Student: The target is an IrrE N-terminal-like domain-containing protein from Bacillales.

Target sequence: MPNEIKVGGMIYSVVEKEAVIIDDDRNHAGKCNYTECQIELLSSLNPLRKEQTFFHELTHAILYEAGYMYDEHDEDLVDRFAIVAHQVFKDNWSNDVAVDVTMTYGGEEVSRKVHVTGSRL

Starting antibody Fv: VH: QVQLVQSGAEVKKPGASVKVSCKASGYNLKEAATHWVRQAPGQGLEWMGETLKRLGFATYNEKFKGKATMTRDTSTSTAYMELSSLRSEDTAVYYCTISVGGKGSGTYWGQGTLVTVSS VL: DIVMTQTPLSLSVTPGQPASISCRSSQSIVDENGITFIEWYLQKPGQSPKLLIYKLSNRFSGVPDRFSGSGSGTGFTLKISRVEAEDVGVYYCFQGLRLPLTFGGGTKLEIK

Folding the sequences together gives this model.
């Protein structure tokens, strides 16, 4: 997961926590804190579930920065949107997060892409 | 009235699997975390894991990873826990319990399901 | 894992007298907002556990006011101001903050 993500001109930090608490209730996989500009993810989730949770909370952040108040966020819509948005990024842009690395081998200059999954998100 | 009704007692041989069900009424299971707790005969309570609110992702006590699988079906208001590769030390009463409104982890409890594993 | 240590292992109380059960956590169970995630459960003979106290001192619905919870840091206490016959059973403390969630070993309360 990235350690930060830019959303509509704001920078959201992305942190993993042993407990994610909303309204004094720890039973949550993730949290989007709009005041602190922070996305929290439950550290005990397996990696794929952590990615799914990240896109869920990112969807909340996008909606908020687009001008929707937090109580206007339909959780079923957010769930469905985030699932497909996650697939869209993995199918189309995970390989496009690449850094060109040039090295010399055998007297020839060789360039290749190094893929960095999720770093640009 | 929130009520959790669990499936009946089971007797299994070592190596088998068992799936315990927990049907909730009086509360939307999607809005609760469901926890599973075991109690071996004559012993105390041990937390096994949970399914979280809304998306229902499971988190496990590391001791039970690979042994227990916790799922739920919100359309039938039923939570499930499956235990695989049963051994005699898995003999215990298994409780489901739900966390409601931030009022503790076990706000309401099922009646318990005795699983006996013997050769 | 956070170890929850209960004392005593058992106690025998004359009806109408007070009782006190202690629980110590091996680590802090206080979140960043100052909420202490200590819970107390009673398991009466032959029954499922039932919630008594959550978040340090909040009585669950239907729990008599003779039950109270308190504590600070890593030390917690459940008090029963006047023990009644219906209070017989095993009491468990529980931390509900850090995975894996953990119970204390239990304290058996009996009536003399």

Tutor: All structures and binding outcomes discussed here are computed predictions, not measurements.

Student: Numbering each chain sequentially, with HC and LC marking the antibody's heavy and light chains, the first candidate is LC I35L. This CDR-L1 isoleucine rests against target D24. What happens?

Tutor: Predicted affinity is essentially unchanged. Leucine meets D24 too, so the two isomers seem interchangeable here. The starting design remains the running best.

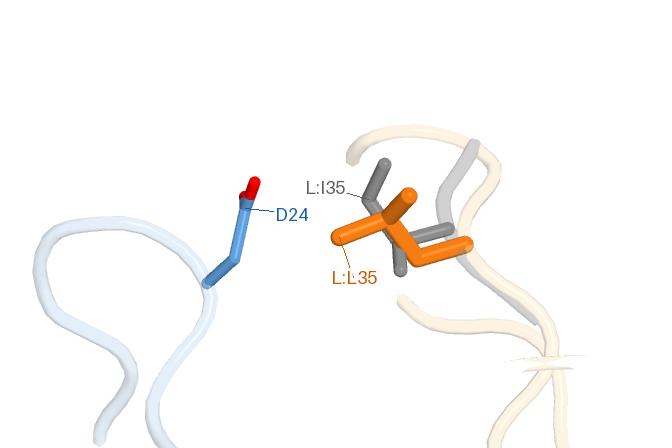
LC I35L beside target D24, with the old side chain gray, the new one orange and the target blue. These views use one predicted model apiece and draw its polar contacts as dashes; some don't hold up in repeat predictions, and the text doesn't count them.

Student: What about HC F57I in CDR-H2, where phenylalanine lies against target L45, R49 and Q52?

Tutor: It ranks about the same and is not kept. Isoleucine retains L45 and R49 but loses Q52, suggesting that a smaller hydrophobic group covers enough of this patch.

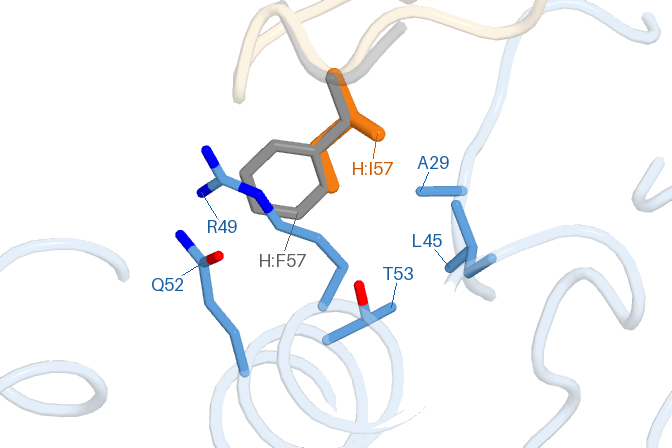
HC F57I with target L45, R49 and Q52.

Student: In the same loop, HC L55 touches target D79. How does HC L55Q fare?

Tutor: It is predicted to stabilize the complex and becomes the running best. Glutamine only grazes target H56 and D79, while HC L52 gains contact with target L42, and HC T59 with target S44. A polar amide may suit the acidic neighbor better than leucine does.

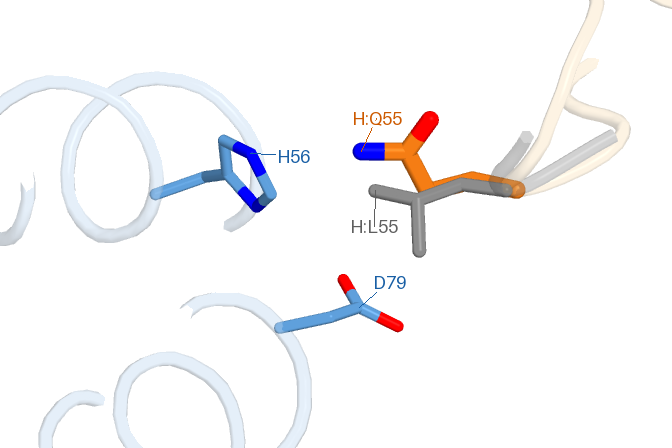
HC L55Q with target H56 and D79.

Student: Back at the isoleucine against target D24, what does LC I35R do?

Tutor: The ranking hardly moves, so isoleucine stays. Arginine keeps the contact and adds a salt bridge to D24. The cost of pulling both charges away from water may cancel their attraction.

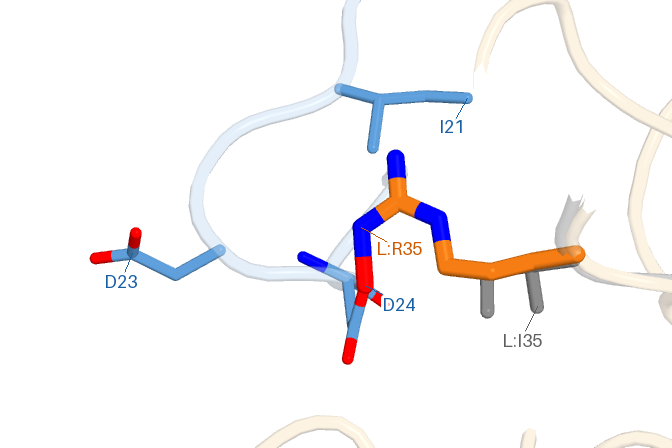
LC I35R with target I21, D23 and D24.

Student: HC L52, in CDR-H2, sits against target N27, A29 and L42. What about HC L52N?

Tutor: Predicted affinity is far lower, and the mutation is dropped. The complex cannot be modelled reliably, so its new contacts are unknown. Plausibly, A29 and L42 need a nonpolar partner, which asparagine cannot supply.

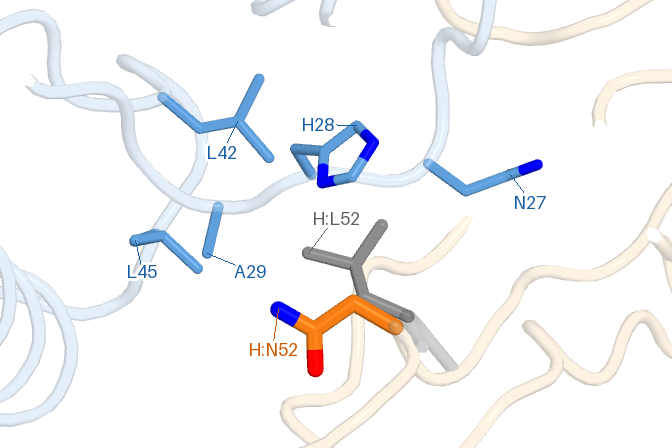
HC L52N with target N27, A29 and L42.

Student: And HC L52F, replacing that same leucine?

Tutor: That is predicted to boost binding, giving a new running best. Phenylalanine keeps leucine's partners and also reaches target H28 and L45, probably filling this partly hydrophobic surface more fully. Elsewhere, HC H35 gains a hydrogen bond to target N27 and HC R54 a salt bridge to target E57, although HC K53 loses its backbone hydrogen bond with N27.

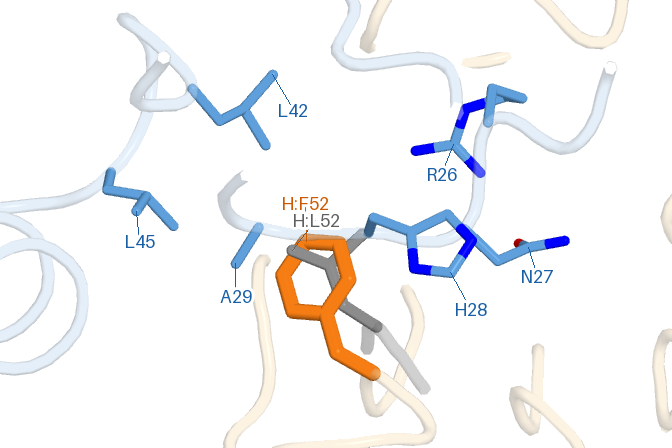
HC L52F with target N27, H28, A29, L42 and L45.

Student: Next is HC G102D + LC D31A. The CDR-H3 glycine brushes target D25, and the CDR-L1 aspartate lies near the likewise negative target D24.

Tutor: The pair ranks higher, and both mutations are carried forward. HC D102 leans on target D24 despite their shared charge, and LC A31 lightly meets target I21. LC F37 also gains contact with I21, while the LC G96 backbone hydrogen-bonds to target R26. Relieving repulsion in CDR-L1 may help, but another like-charge pairing appears, and neither mutation can be credited alone.

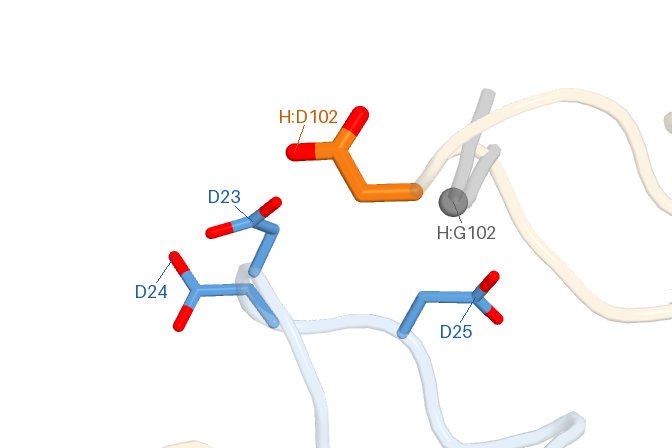
HC G102D with target D23, D24 and D25.

Student: How about HC S99R + LC K55R? The CDR-H3 serine hydrogen-bonds to target N27, while the CDR-L2 lysine lies along target D24 and bonds to its backbone.

Tutor: Together they are expected to hurt, so neither is kept. HC R99 touches N27 without the hydrogen bond, LC R55 scarcely reaches D24, and HC D102 loses D24. A new salt bridge from HC K30 to target D76 apparently does not compensate. The arginines may fit these polar sites poorly, though their effects cannot be separated.

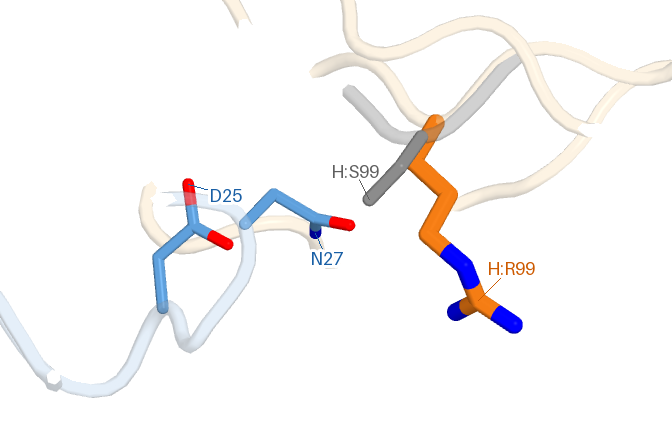
HC S99R with target D25 and N27.

Student: LC R98 in CDR-L3 forms a salt bridge with target E18. What follows from LC R98M?

Tutor: Predicted binding stays about level, and arginine remains. Methionine rests against E18 without pairing charges, so that salt bridge seems dispensable.

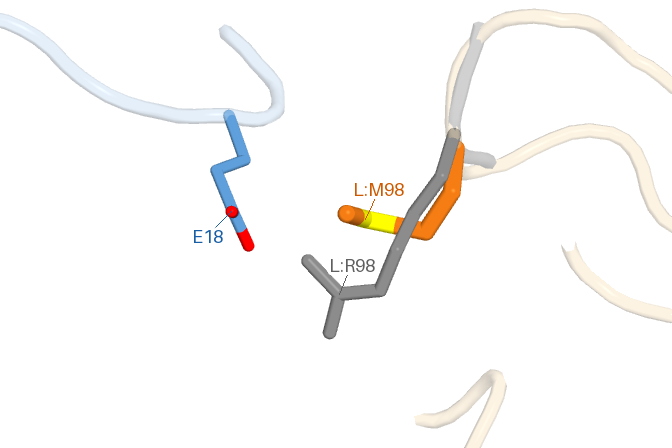
LC R98M with target E18.

Student: Its neighbor LC L99 makes only glancing contact with target R26, L42 and S44. What about LC L99Q?

Tutor: It is predicted to diminish binding and is set aside. Glutamine hydrogen-bonds to S44, but HC R54 loses its bond to the target G30 backbone, and HC Q55 loses contact with target H56. The local gain may come at the expense of the heavy chain's fit.

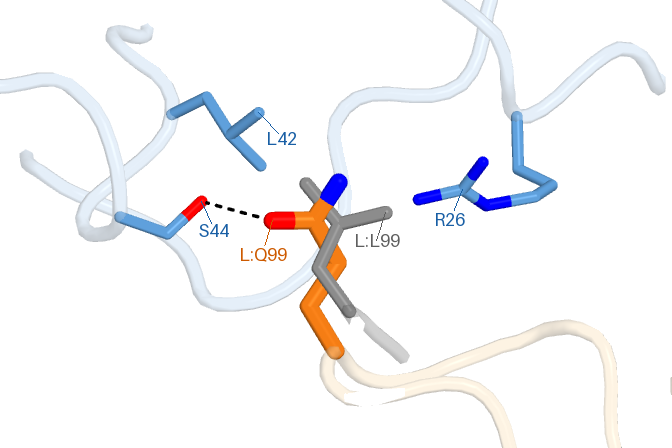
LC L99Q with target R26, L42 and S44.

Student: Also in CDR-L3, LC L97 lies against target A19. How does LC L97Y compare?

Tutor: It is roughly tied with the running best and is not adopted. Tyrosine still meets A19, and its larger ring seems to offer little extra against so small a partner.

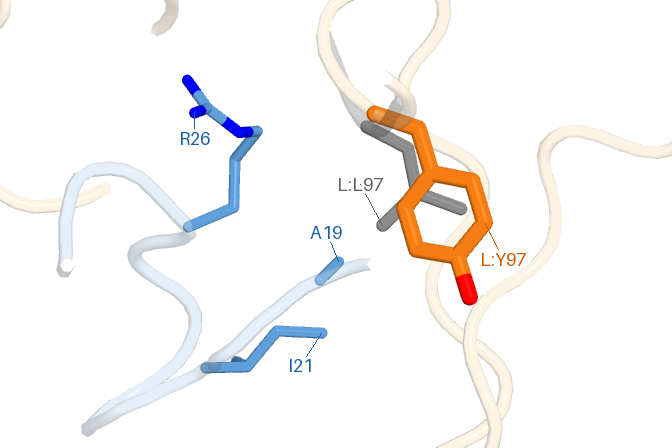
LC L97Y with target A19, I21 and R26.

Student: What does HC G101K do, at a CDR-H3 glycine that just reaches target D25?

Tutor: It is predicted to destabilize the complex, so glycine stays. Lysine forms a salt bridge with target D23 and lies against D25. However, HC H35 loses its hydrogen bond to target N27, and packing is lost between HC R54 and target E75 and between HC D102 and target D24. Accommodating lysine may shift the surrounding loops.

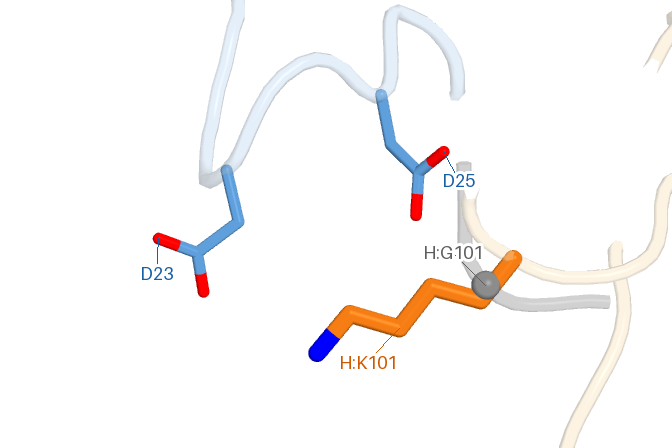
HC G101K with target D23 and D25.

Student: In CDR-H1, HC A33 sits against target N27. What happens with HC A33G?

Tutor: Predicted affinity is higher, making this the running best. Glycine itself hardly contacts N27, which now hydrogen-bonds to HC E50 and the backbones of HC T51 and HC K53. In exchange, N27 gives up its bonds to HC H35 and HC S99, and HC F52 loses target L45. Removing the methyl group probably lets N27 settle against CDR-H2.

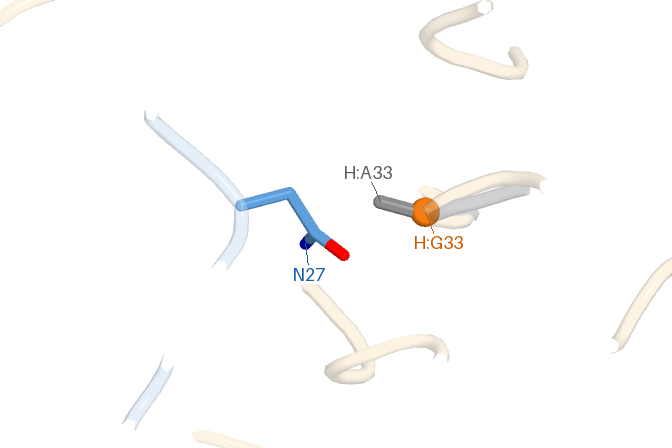
HC A33G with target N27.

Student: Consider LC G96W + LC L97T in CDR-L3. The glycine's backbone bonds to target R26, and the leucine touches target A19.

Tutor: This candidate ranks far lower and is discarded. Tryptophan lies against R26, whose backbone partner is now LC T97. LC K55 trades its bond to the target D24 backbone for a salt bridge, LC N33 loses a hydrogen bond to D24, and HC K53 loses one to target N27. Tryptophan's bulk may displace the target loop, but threonine could contribute too.

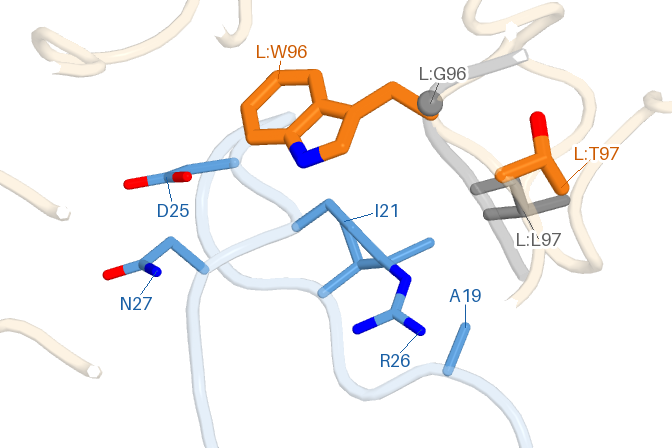
LC G96W + LC L97T with target A19, I21, R26 and N27.

Student: And HC G33Y, at the CDR-H1 glycine that now skims target N27?

Tutor: It is expected to hurt greatly, so glycine is retained. Tyrosine hydrogen-bonds to target H28 and the N27 backbone, yet N27 loses contact with HC F52 and its bonds to the HC T51 and HC K53 backbones. With glycine ahead of both alanine and tyrosine, this position seems to need free space.

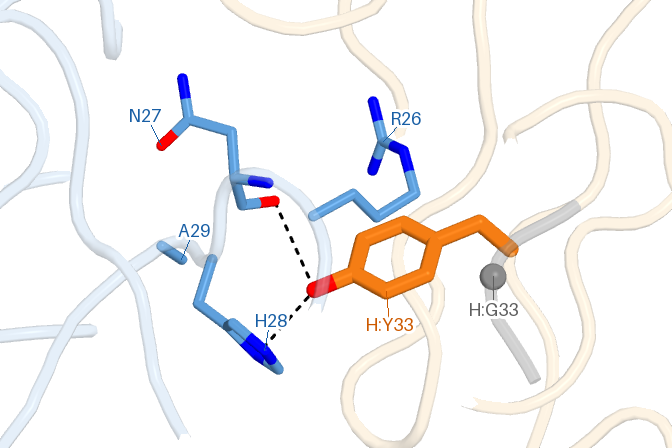
HC G33Y with target R26, N27, H28 and A29.

Student: Which design is best overall?

Tutor: The one carrying HC A33G + HC L52F + HC L55Q + HC G102D + LC D31A. It ranks far higher than the start, and its interface is predicted with confidence.

Final sequence: VH: QVQLVQSGAEVKKPGASVKVSCKASGYNLKEAGTHWVRQAPGQGLEWMGETFKRQGFATYNEKFKGKATMTRDTSTSTAYMELSSLRSEDTAVYYCTISVGDKGSGTYWGQGTLVTVSS VL: DIVMTQTPLSLSVTPGQPASISCRSSQSIVAENGITFIEWYLQKPGQSPKLLIYKLSNRFSGVPDRFSGSGSGTGFTLKISRVEAEDVGVYYCFQGLRLPLTFGGGTKLEIK

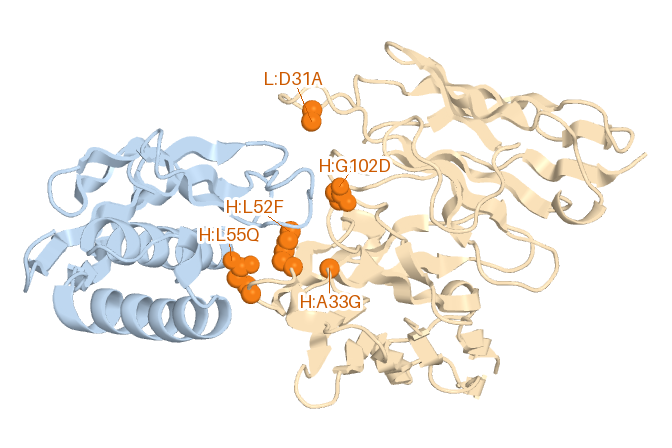
The final complex, with the target pale blue, the binder pale orange and side chains that differ from the start as orange spheres.

Student: So what does this target want from a binder?

Tutor: The predictions favor a close fit around the target loop from D24 to A29. Target N27 is best served by glycine at HC 33 and hydrogen bonds with HC E50, HC T51 and HC K53. Target R26 pairs with the acidic HC E50 and the LC G96 backbone, while target D24 bonds to LC N33 and LC K55.

They also favor a large hydrophobic ring at HC 52 and polar glutamine at HC 55, with either phenylalanine or isoleucine at HC 57. The basic HC K53 meets target D25, and HC R54 meets target E57 and E75, though no candidate tests either position. Aspartate at HC 102 and alanine at LC 31 are supported only as a pair. LC 35, LC 97 and LC 98 tolerate the single mutations tried.

The predictions argue against asparagine at HC 52, glutamine at LC 99, the paired arginines at HC 99 and LC 55, and bulk at HC 33, HC 101 and possibly LC 96. An added salt bridge or hydrogen bond is not in itself expected to help, especially if it disturbs the fit around target N27.